Shaping a minibinder for Liberibacter NusB

This site on the transcription antitermination protein NusB, from Liberibacter, poses a problem of mixed chemistry. Aromatic and aliphatic side chains lie among glutamines, acidic residues and an arginine on a largely helical surface. A binder has to cover the oily parts while leaving the polar groups either a partner or access to water. All structures and binding effects described here come from computational prediction, and none from laboratory measurement.

Target sequence: MTIQDNKKDLKLSHRRGIARLAAVQALYQIDIIGCSTTEIISEYETYRFCADTELDVESVYLHVDLEWFRVIIHGVMDRKQHIDLLISSCLTEKWSFSRLDMILCSILRAGVLELIECHSVPVEVIISEYVCIAHDFFYGDEPKFINAVLDKVSRKEEIKRSGCVSAITQ

Starting binder, 66 residues: PSREAVREAYRGFDAFLLYAKVGRDNVSEEGRQRLIRFLEEAAELARQPNMSYIRRTLEAAVRDAR

Computed backbone of the complex, before any changes:
């Protein structure tokens, strides 16, 4: 079972990686055009992901984890103000949240959502996944910036992720 | 909506994302004009019911590329 467990984990991680990338793109579109969460999800699932209506299959999205795609987008939009405040609190004085690139904001929001809601996924895996996605969108220093911000958020959320309430009571 | 309109719309969005990554200074004027024409044609094909969000995205991309 050990060898098969590693292979199964790699396939699950790949499908979630695709979902993360798609979610970042969808969140970016929401920011550009101000559409509803439900409608952009429906548009992606009906058109962007659907292999049955598309003889010209887009290989990137063929094996997308649809549930994870939905979880990220709904989670971000349901908690957007809280997430944006967390991001802002982790920026240095040199950076203003309102001046960040919109794709950069979408990556940070999705990453923060997973850090605060998905405690079963190790912090290092979450950060690595979103830094990898950042390389799809940027050639500059943005991936390093994302790594730094997500790392700082994870430290602020460390107690909640561990579920350690007794440490607080001392 | 038609298969062609859907395919061209998301090809256009993906092309724009690549252009944004590469940066205006690293794309020839001819290449930028070809991207703009592609985005405009994809947006026009996306003038169909249930394609408003990707169409509006393409229209915003045209404005950015110009």
């Amino acid at each position: 079972m050990t060898i098969q467990d590693n292979k199964k984990d790699l396939k699950l991680s790949h499908r979630r990686g695709i979902a993360r990338l798609a979610a970042v793109q969808a969140l970016y579109q929401i920011d550009i055009i101000g559409c509803s969460t439900t409608e952009i999800i429906s548009e992606y699932e009906t058109y962007r992901f659907c292999a049955d209506t598309e003889l010209d299959v887009e290989s990137v999205y063929l094996h997308v984890d649809l549930e994870w795609f939905r979880v990220i987008i709904h989670g971000v939009m349901d908690r957007k103000q809280h997430i944006d405040l967390l991001i802002s609190s982790c920026l240095t004085e040199k950076w203003s949240f309102s001046r960040l690139d919109m794709i950069l904001c979408s990556i940070l929001r999705a990453g923060v959502l997973e850090l605060i809601e998905c405690h079963s996924v190790p912090v290092e895996v979450i950060i690595s996944e979103y830094v990898c996605i950042a390389h799809d969108f940027f050639y500059g220093d943005e991936p390093k910036f994302i790594n730094a911000v997500l790392d700082k958020v994870s430290r602020k959320e460390e107690i909640k992720r561990s579920g350690c309430v007794s440490a607080i009571t001392q | 909506p038609s298969r062609e309109a859907v395919r061209e719309a998301y090809r256009g969005f993906d092309a724009f994302l690549l252009y944004a990554k590469v940066g205006r200074d690293n794309v020839s004027e001819e290449g930028r004009q070809r991207l703009i024409r592609f985005l405009e044609e994809a947006a026009e094909l996306a003038r169909q019911p249930n394609m408003s969000y990707i169409r509006r995205t393409l229209e915003a991309a045209v404005r950015d590329a110009r």

The binder meets the target mainly through its first and third helices. Each variant is made from the running best and compared with it, beginning with the starting design.

Would dropping D14T/K21E from the panel mean missing a better binder?

Result: No, predicted binding declines steeply. In helix 1, binder D14 forms a salt bridge with target R48, while binder K21 hydrogen-bonds to the backbone of target H135 and lies against D136, F137, F138 and Y139. The variant cannot be placed reliably on the target. Threonine lacks the charge for the bridge, and glutamate would bring a negative charge near target D136, so either mutation could be responsible.

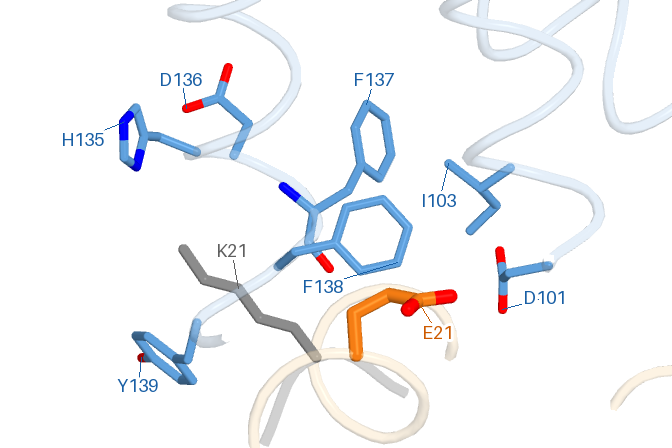
K21E is overlaid on the earlier pose near target H135, D136 and Y139, with the old side chain gray, the new one orange and target residues blue. Each close-up shows one of several predicted models, with close polar atoms joined by dashes; a bond that most other predictions lack is treated as absent in the text.

Does the L17S variant bind the target more tightly than the running best does?

Result: No, it is predicted to bind far less tightly. Binder L17, in helix 1, rests against target Q25, Y28 and F137, and with serine no dependable bound arrangement emerges. A small polar side chain probably cannot cover those aromatic rings as leucine does.

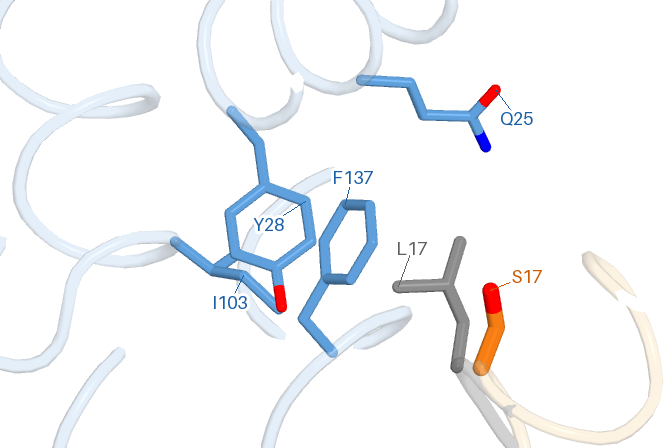
L17S is overlaid on the earlier pose beside target Q25, Y28, I103 and F137.

Does K21R compromise binding relative to the running best?

Result: Yes, it compromises predicted binding. Arginine at this helix 1 position keeps the hydrogen bond to the target's H135 backbone and still touches D136, F137 and Y139, but loses F138. Since the charge is unchanged, the broad guanidinium group may simply fit less well than lysine's compact tip.

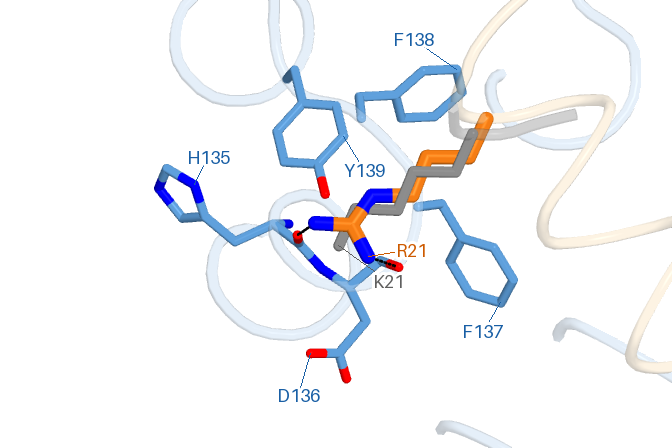
K21R is shown with target residues H135 through Y139.

Can you tell me whether I54F improves or worsens binding to the target?

Result: It greatly worsens modelled binding. Binder I54, in helix 3, lies against target E43 and makes a backbone hydrogen bond to it. With phenylalanine the binder's placement becomes uncertain. Such a bond needs no particular side chain, so the likelier trouble is a ring too bulky for the space.

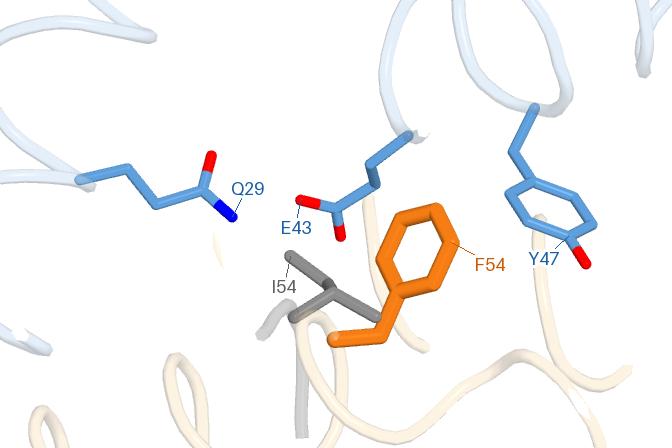
I54F is shown near target Q29, E43 and Y47.

Is binding to the target lower or higher after I54Y?

Result: Much lower, by prediction. The isoleucine's contact with target E43 again gives way to a complex too uncertain to interpret. Adding a hydroxyl to the ring brings no rescue, which supports the idea that this spot on helix 3 has little room for an aromatic residue.

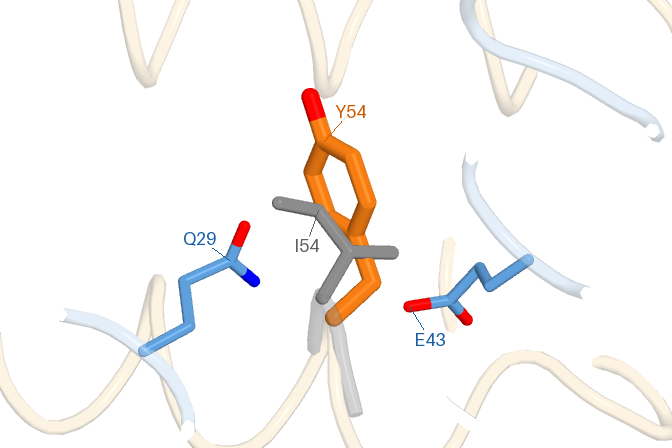
I54Y is overlaid on the earlier pose next to target Q29 and E43.

If I leave L17P out of the panel, do I miss a better binder?

Result: No, expected binding falls sharply. No credible binding mode remains once proline replaces the leucine facing target Q25, Y28 and F137. Proline has less reach and lacks the backbone amide hydrogen that a helix uses, so it probably distorts helix 1 as well as sacrificing packing.

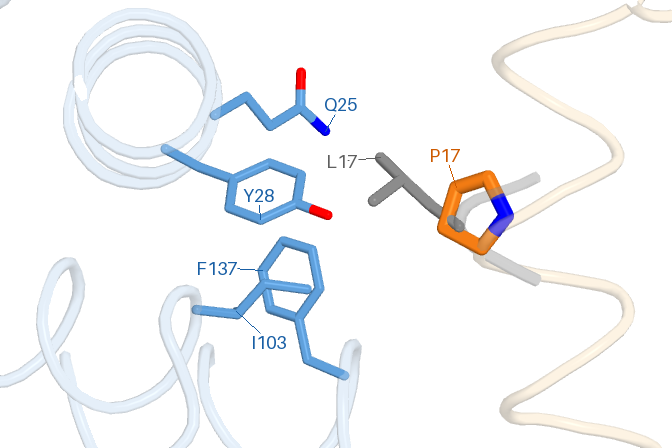
L17P is overlaid on the earlier pose among target Q25, Y28, I103 and F137.

Does the N50G variant hold the target more tightly than the running best does?

Result: Yes, it is predicted to bind more tightly, and N50G is carried forward. Binder position 50 lies in the loop before helix 3, and both asparagine and glycine only graze target E43 and Y47, so the contacts do not explain the gain. Glycine may let the loop adopt a more comfortable turn.

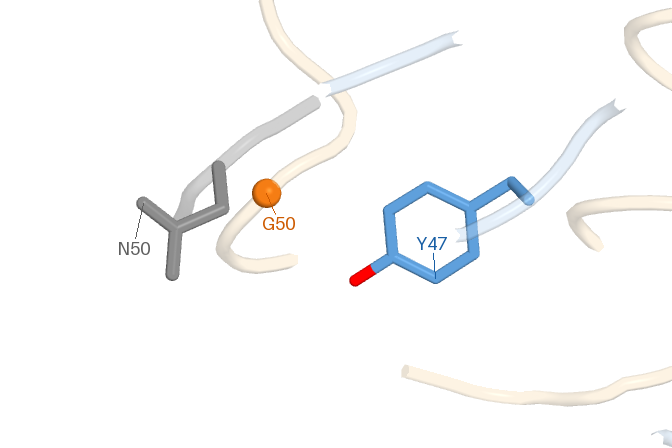
N50G is shown beside target Y47.

Does D14E compromise binding compared with the running best?

Result: Yes, computed binding is weaker. Glutamate preserves the salt bridge from helix 1 to target R48, and binder Y10 even gains contact with target Y44. These contacts leave the decline unexplained, though a longer, more flexible side chain may cost more to hold in place for the same bridge.

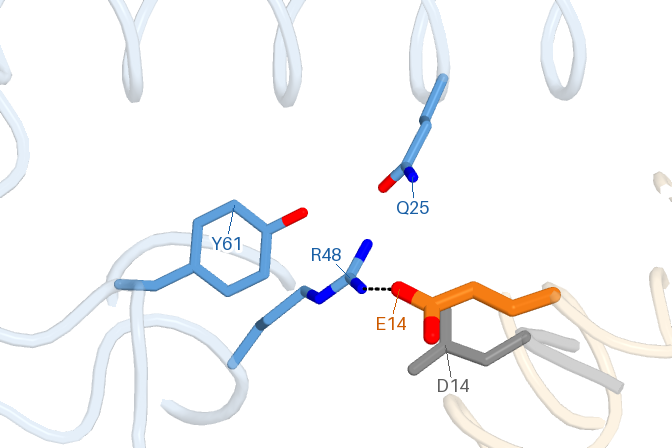
D14E is shown with target Q25, R48 and Y61.

Does T57E improve or worsen binding to the target?

Result: It worsens predicted binding severely. Binder T57, in helix 3, sits against target Q29 and hydrogen-bonds to it, whereas the glutamate variant has no well-defined position on the target. Glutamate is plausibly too long for this close contact, and its charge may be costly to bury.

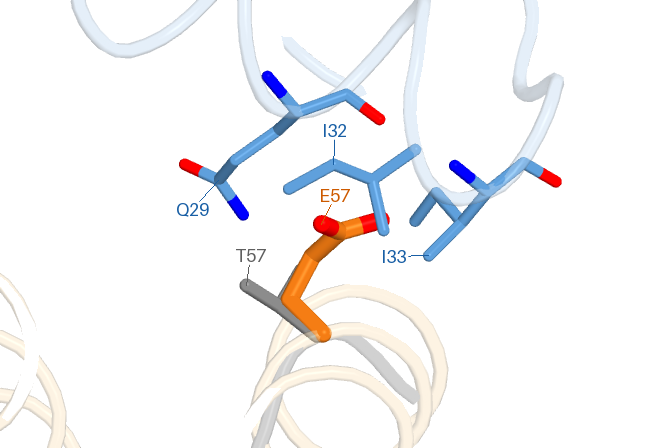
T57E is overlaid on the earlier pose near target Q29, I32 and I33.

Is binding lower or higher after F13L/G50M?

Result: Far lower in the prediction. Binder F13, in helix 1, presses against target Y28 and Q29, while binder G50 in the loop just brushes target E43 and Y47. The variant yields no trustworthy complex. It gives up both an aromatic ring and the glycine favored earlier, and their effects cannot be separated here.

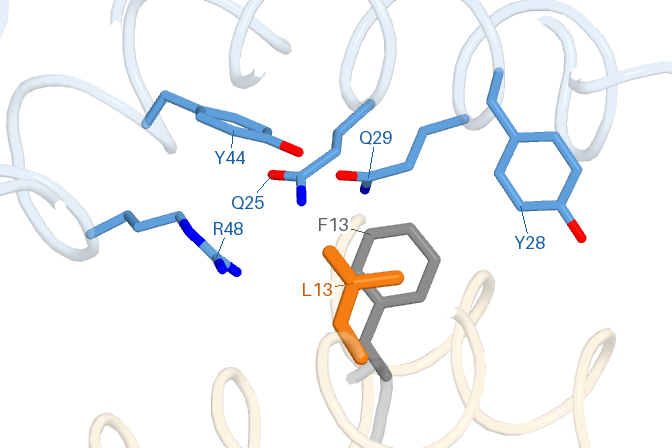
F13L is shown among target Q25, Y28, Q29, Y44 and R48.

Would dropping Y53V from the panel mean missing a better binder?

Result: Yes, keep it; it is predicted to bind far better, and the running best becomes N50G/Y53V. In helix 3, binder Y53 touches target I33, C35, E39 and E43, with a hydrogen bond to E39 and a backbone hydrogen bond to E43. Valine retains only the packing against I33 and E43. Elsewhere, binder G50 gains a backbone hydrogen bond to target Y47, binder L17 loses target Y28, and binder I54 loses its backbone bond to target E43.

A large gain with fewer contacts suggests that tyrosine's interactions come at a price. Perhaps the compact valine relieves crowding and lets the binder settle differently, although the contacts alone do not establish this.

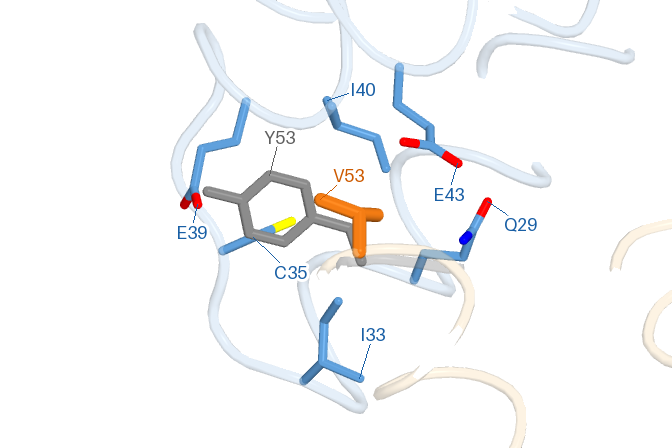
Y53V is shown with target I33, C35, E39, I40 and E43.

Does the L17F variant bind more tightly than the running best does?

Result: No, it is expected to bind less tightly. Binder L17 now touches target Q25 and F137, and phenylalanine keeps both while also reaching Y28 and I103. The extra contact does not pay off, possibly because the rigid ring hinders the seating of helix 1. Together with serine and proline, this points to a preference for a medium-sized, helix-friendly hydrophobic residue.

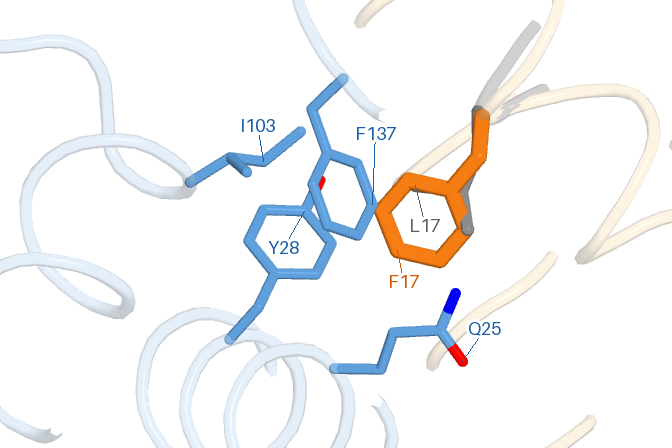
L17F is shown against target Q25, Y28, I103 and F137.

Does F13I/I54V compromise binding relative to the running best?

Result: Yes, predicted binding suffers heavily. Beforehand, binder F13 in helix 1 lies against target Y28 and Q29, and binder I54 in helix 3 only skims target Q29 and E43. Afterward, the binder cannot be positioned with any certainty. Loss of the ring is the more suspicious change, but this pair alone cannot assign blame.

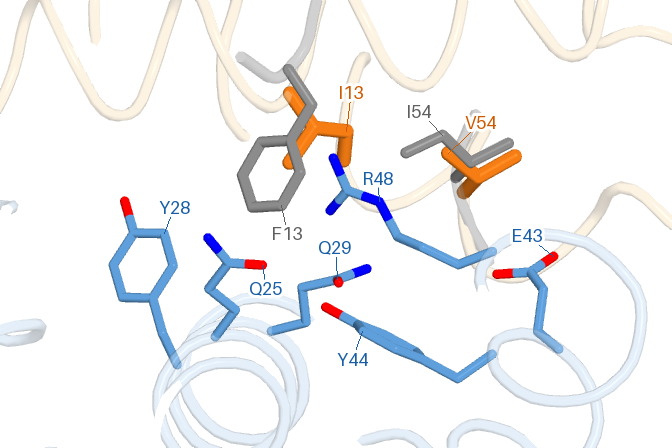
F13I and I54V are shown with target Y28, Q29, E43 and Y44.

Can you tell me whether F13I/L17R improves or worsens binding?

Result: It worsens computed binding by a wide margin. Binder F13 and L17, a turn apart in helix 1, together cover target Q25, Y28, Q29 and F137, and the variant has no reliable bound structure. Removing the ring and introducing a charge probably disrupts this hydrophobic strip, though neither mutation is tested alone.

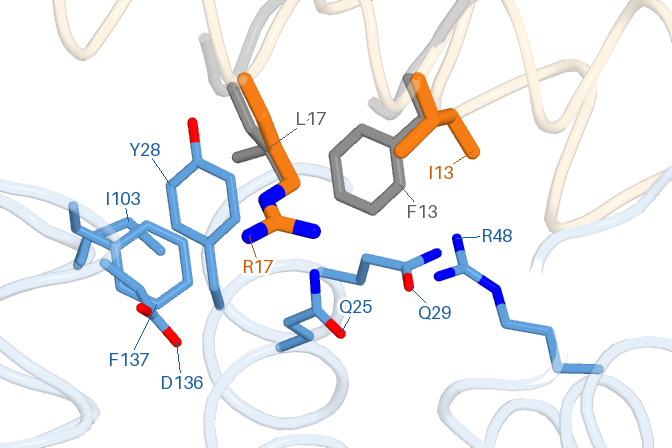
F13I and L17R are shown near target Q25, Y28, Q29 and F137.

Is binding lower or higher after K21R, now in the N50G/Y53V background?

Result: Much lower, as modelled. Lysine's hydrogen bond to the backbone of target H135 is replaced by arginine's to the backbone of D136, and contact with target Y139 disappears. Nearby in helix 1, binder L17 trades target F137 for Y28. Arginine fares worse in both backgrounds, suggesting that this pocket selects for lysine's shape.

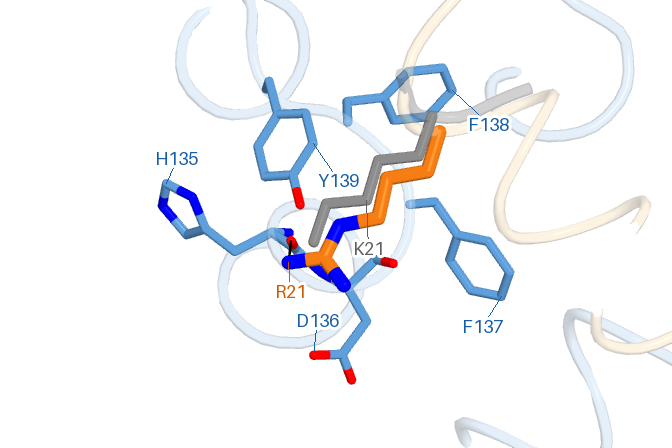
K21R is shown beside target H135, D136, F137, F138 and Y139.

If I leave I54V out of the panel, do I miss a better binder?

Result: No, predicted binding is about the same, and the running best keeps isoleucine. Valine retains the glancing contact from helix 3 to target E43 and loses the one to Q29. The position therefore seems to tolerate a smaller branched residue, which implicates F13I in the earlier decline of F13I/I54V.

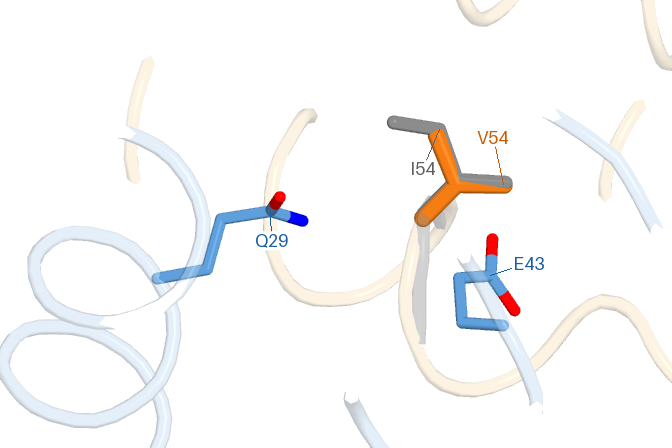
I54V is shown next to target Q29 and E43.

Does the L18E/V22E variant bind the target more tightly than the running best does?

Result: Yes, it is predicted to bind more tightly, and both helix 1 mutations are carried forward. Binder V22 scarcely reaches target Y139, whereas E22 hydrogen-bonds to it. Binder position 18 has no consistent target contact before or after. Binder S52 gains a backbone hydrogen bond to target E43, and binder V53 adds packing against target C35 and E39. Hydrogen bonds from binder Y10 to target E43 and from the binder's G50 backbone to target Y47 are lost. The new bond to Y139 is a plausible contributor, but neither mutation is isolated.

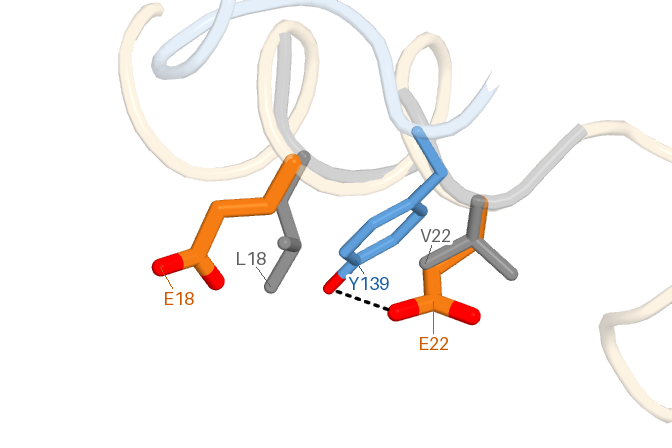
L18E and V22E are shown with target Y139.

The best design overall is L18E/V22E/N50G/Y53V, with a confidently modelled interface and far better predicted binding than the start.

Final sequence: PSREAVREAYRGFDAFLEYAKEGRDNVSEEGRQRLIRFLEEAAELARQPGMSVIRRTLEAAVRDAR

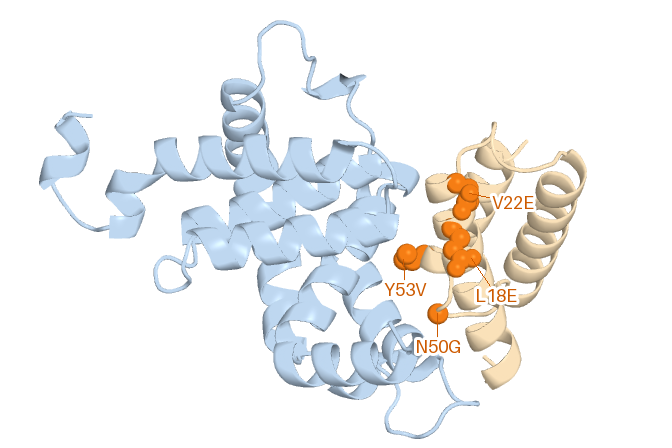
The whole final complex shows the target in pale blue, the binder in pale orange and the side chains that differ from the start as orange spheres.

What does this target want from a binder?

Along helix 1, the predictions favor an aromatic F13 against target Y28 and Q29, a short acidic D14 paired with target R48, and a medium-sized aliphatic L17 against target Q25, Y28 and F137. They favor lysine at binder position 21 to reach the target's H135 backbone. Binder E22, introduced together with E18, supplies a partner for target Y139. Binder P1, V6 and Y10 cover target Y47, though no variant tests them.

Around helix 3, the predictions favor compact side chains on the binder: glycine at loop position 50, valine at 53, isoleucine or valine at 54, and threonine at 57 to hydrogen-bond with target Q29. The binder's backbone here bonds to target E43, and its untested R56 bonds to the backbone of target I33.

The predictions argue against aromatic rings at binder positions 17, 53 and 54, serine or proline at 17, glutamate at 57, and probably aliphatic replacements for F13. Even D14E and K21R, which preserve charge, lower predicted binding. At this site, the size and shape of a side chain appear to matter more than how many neighbors it touches.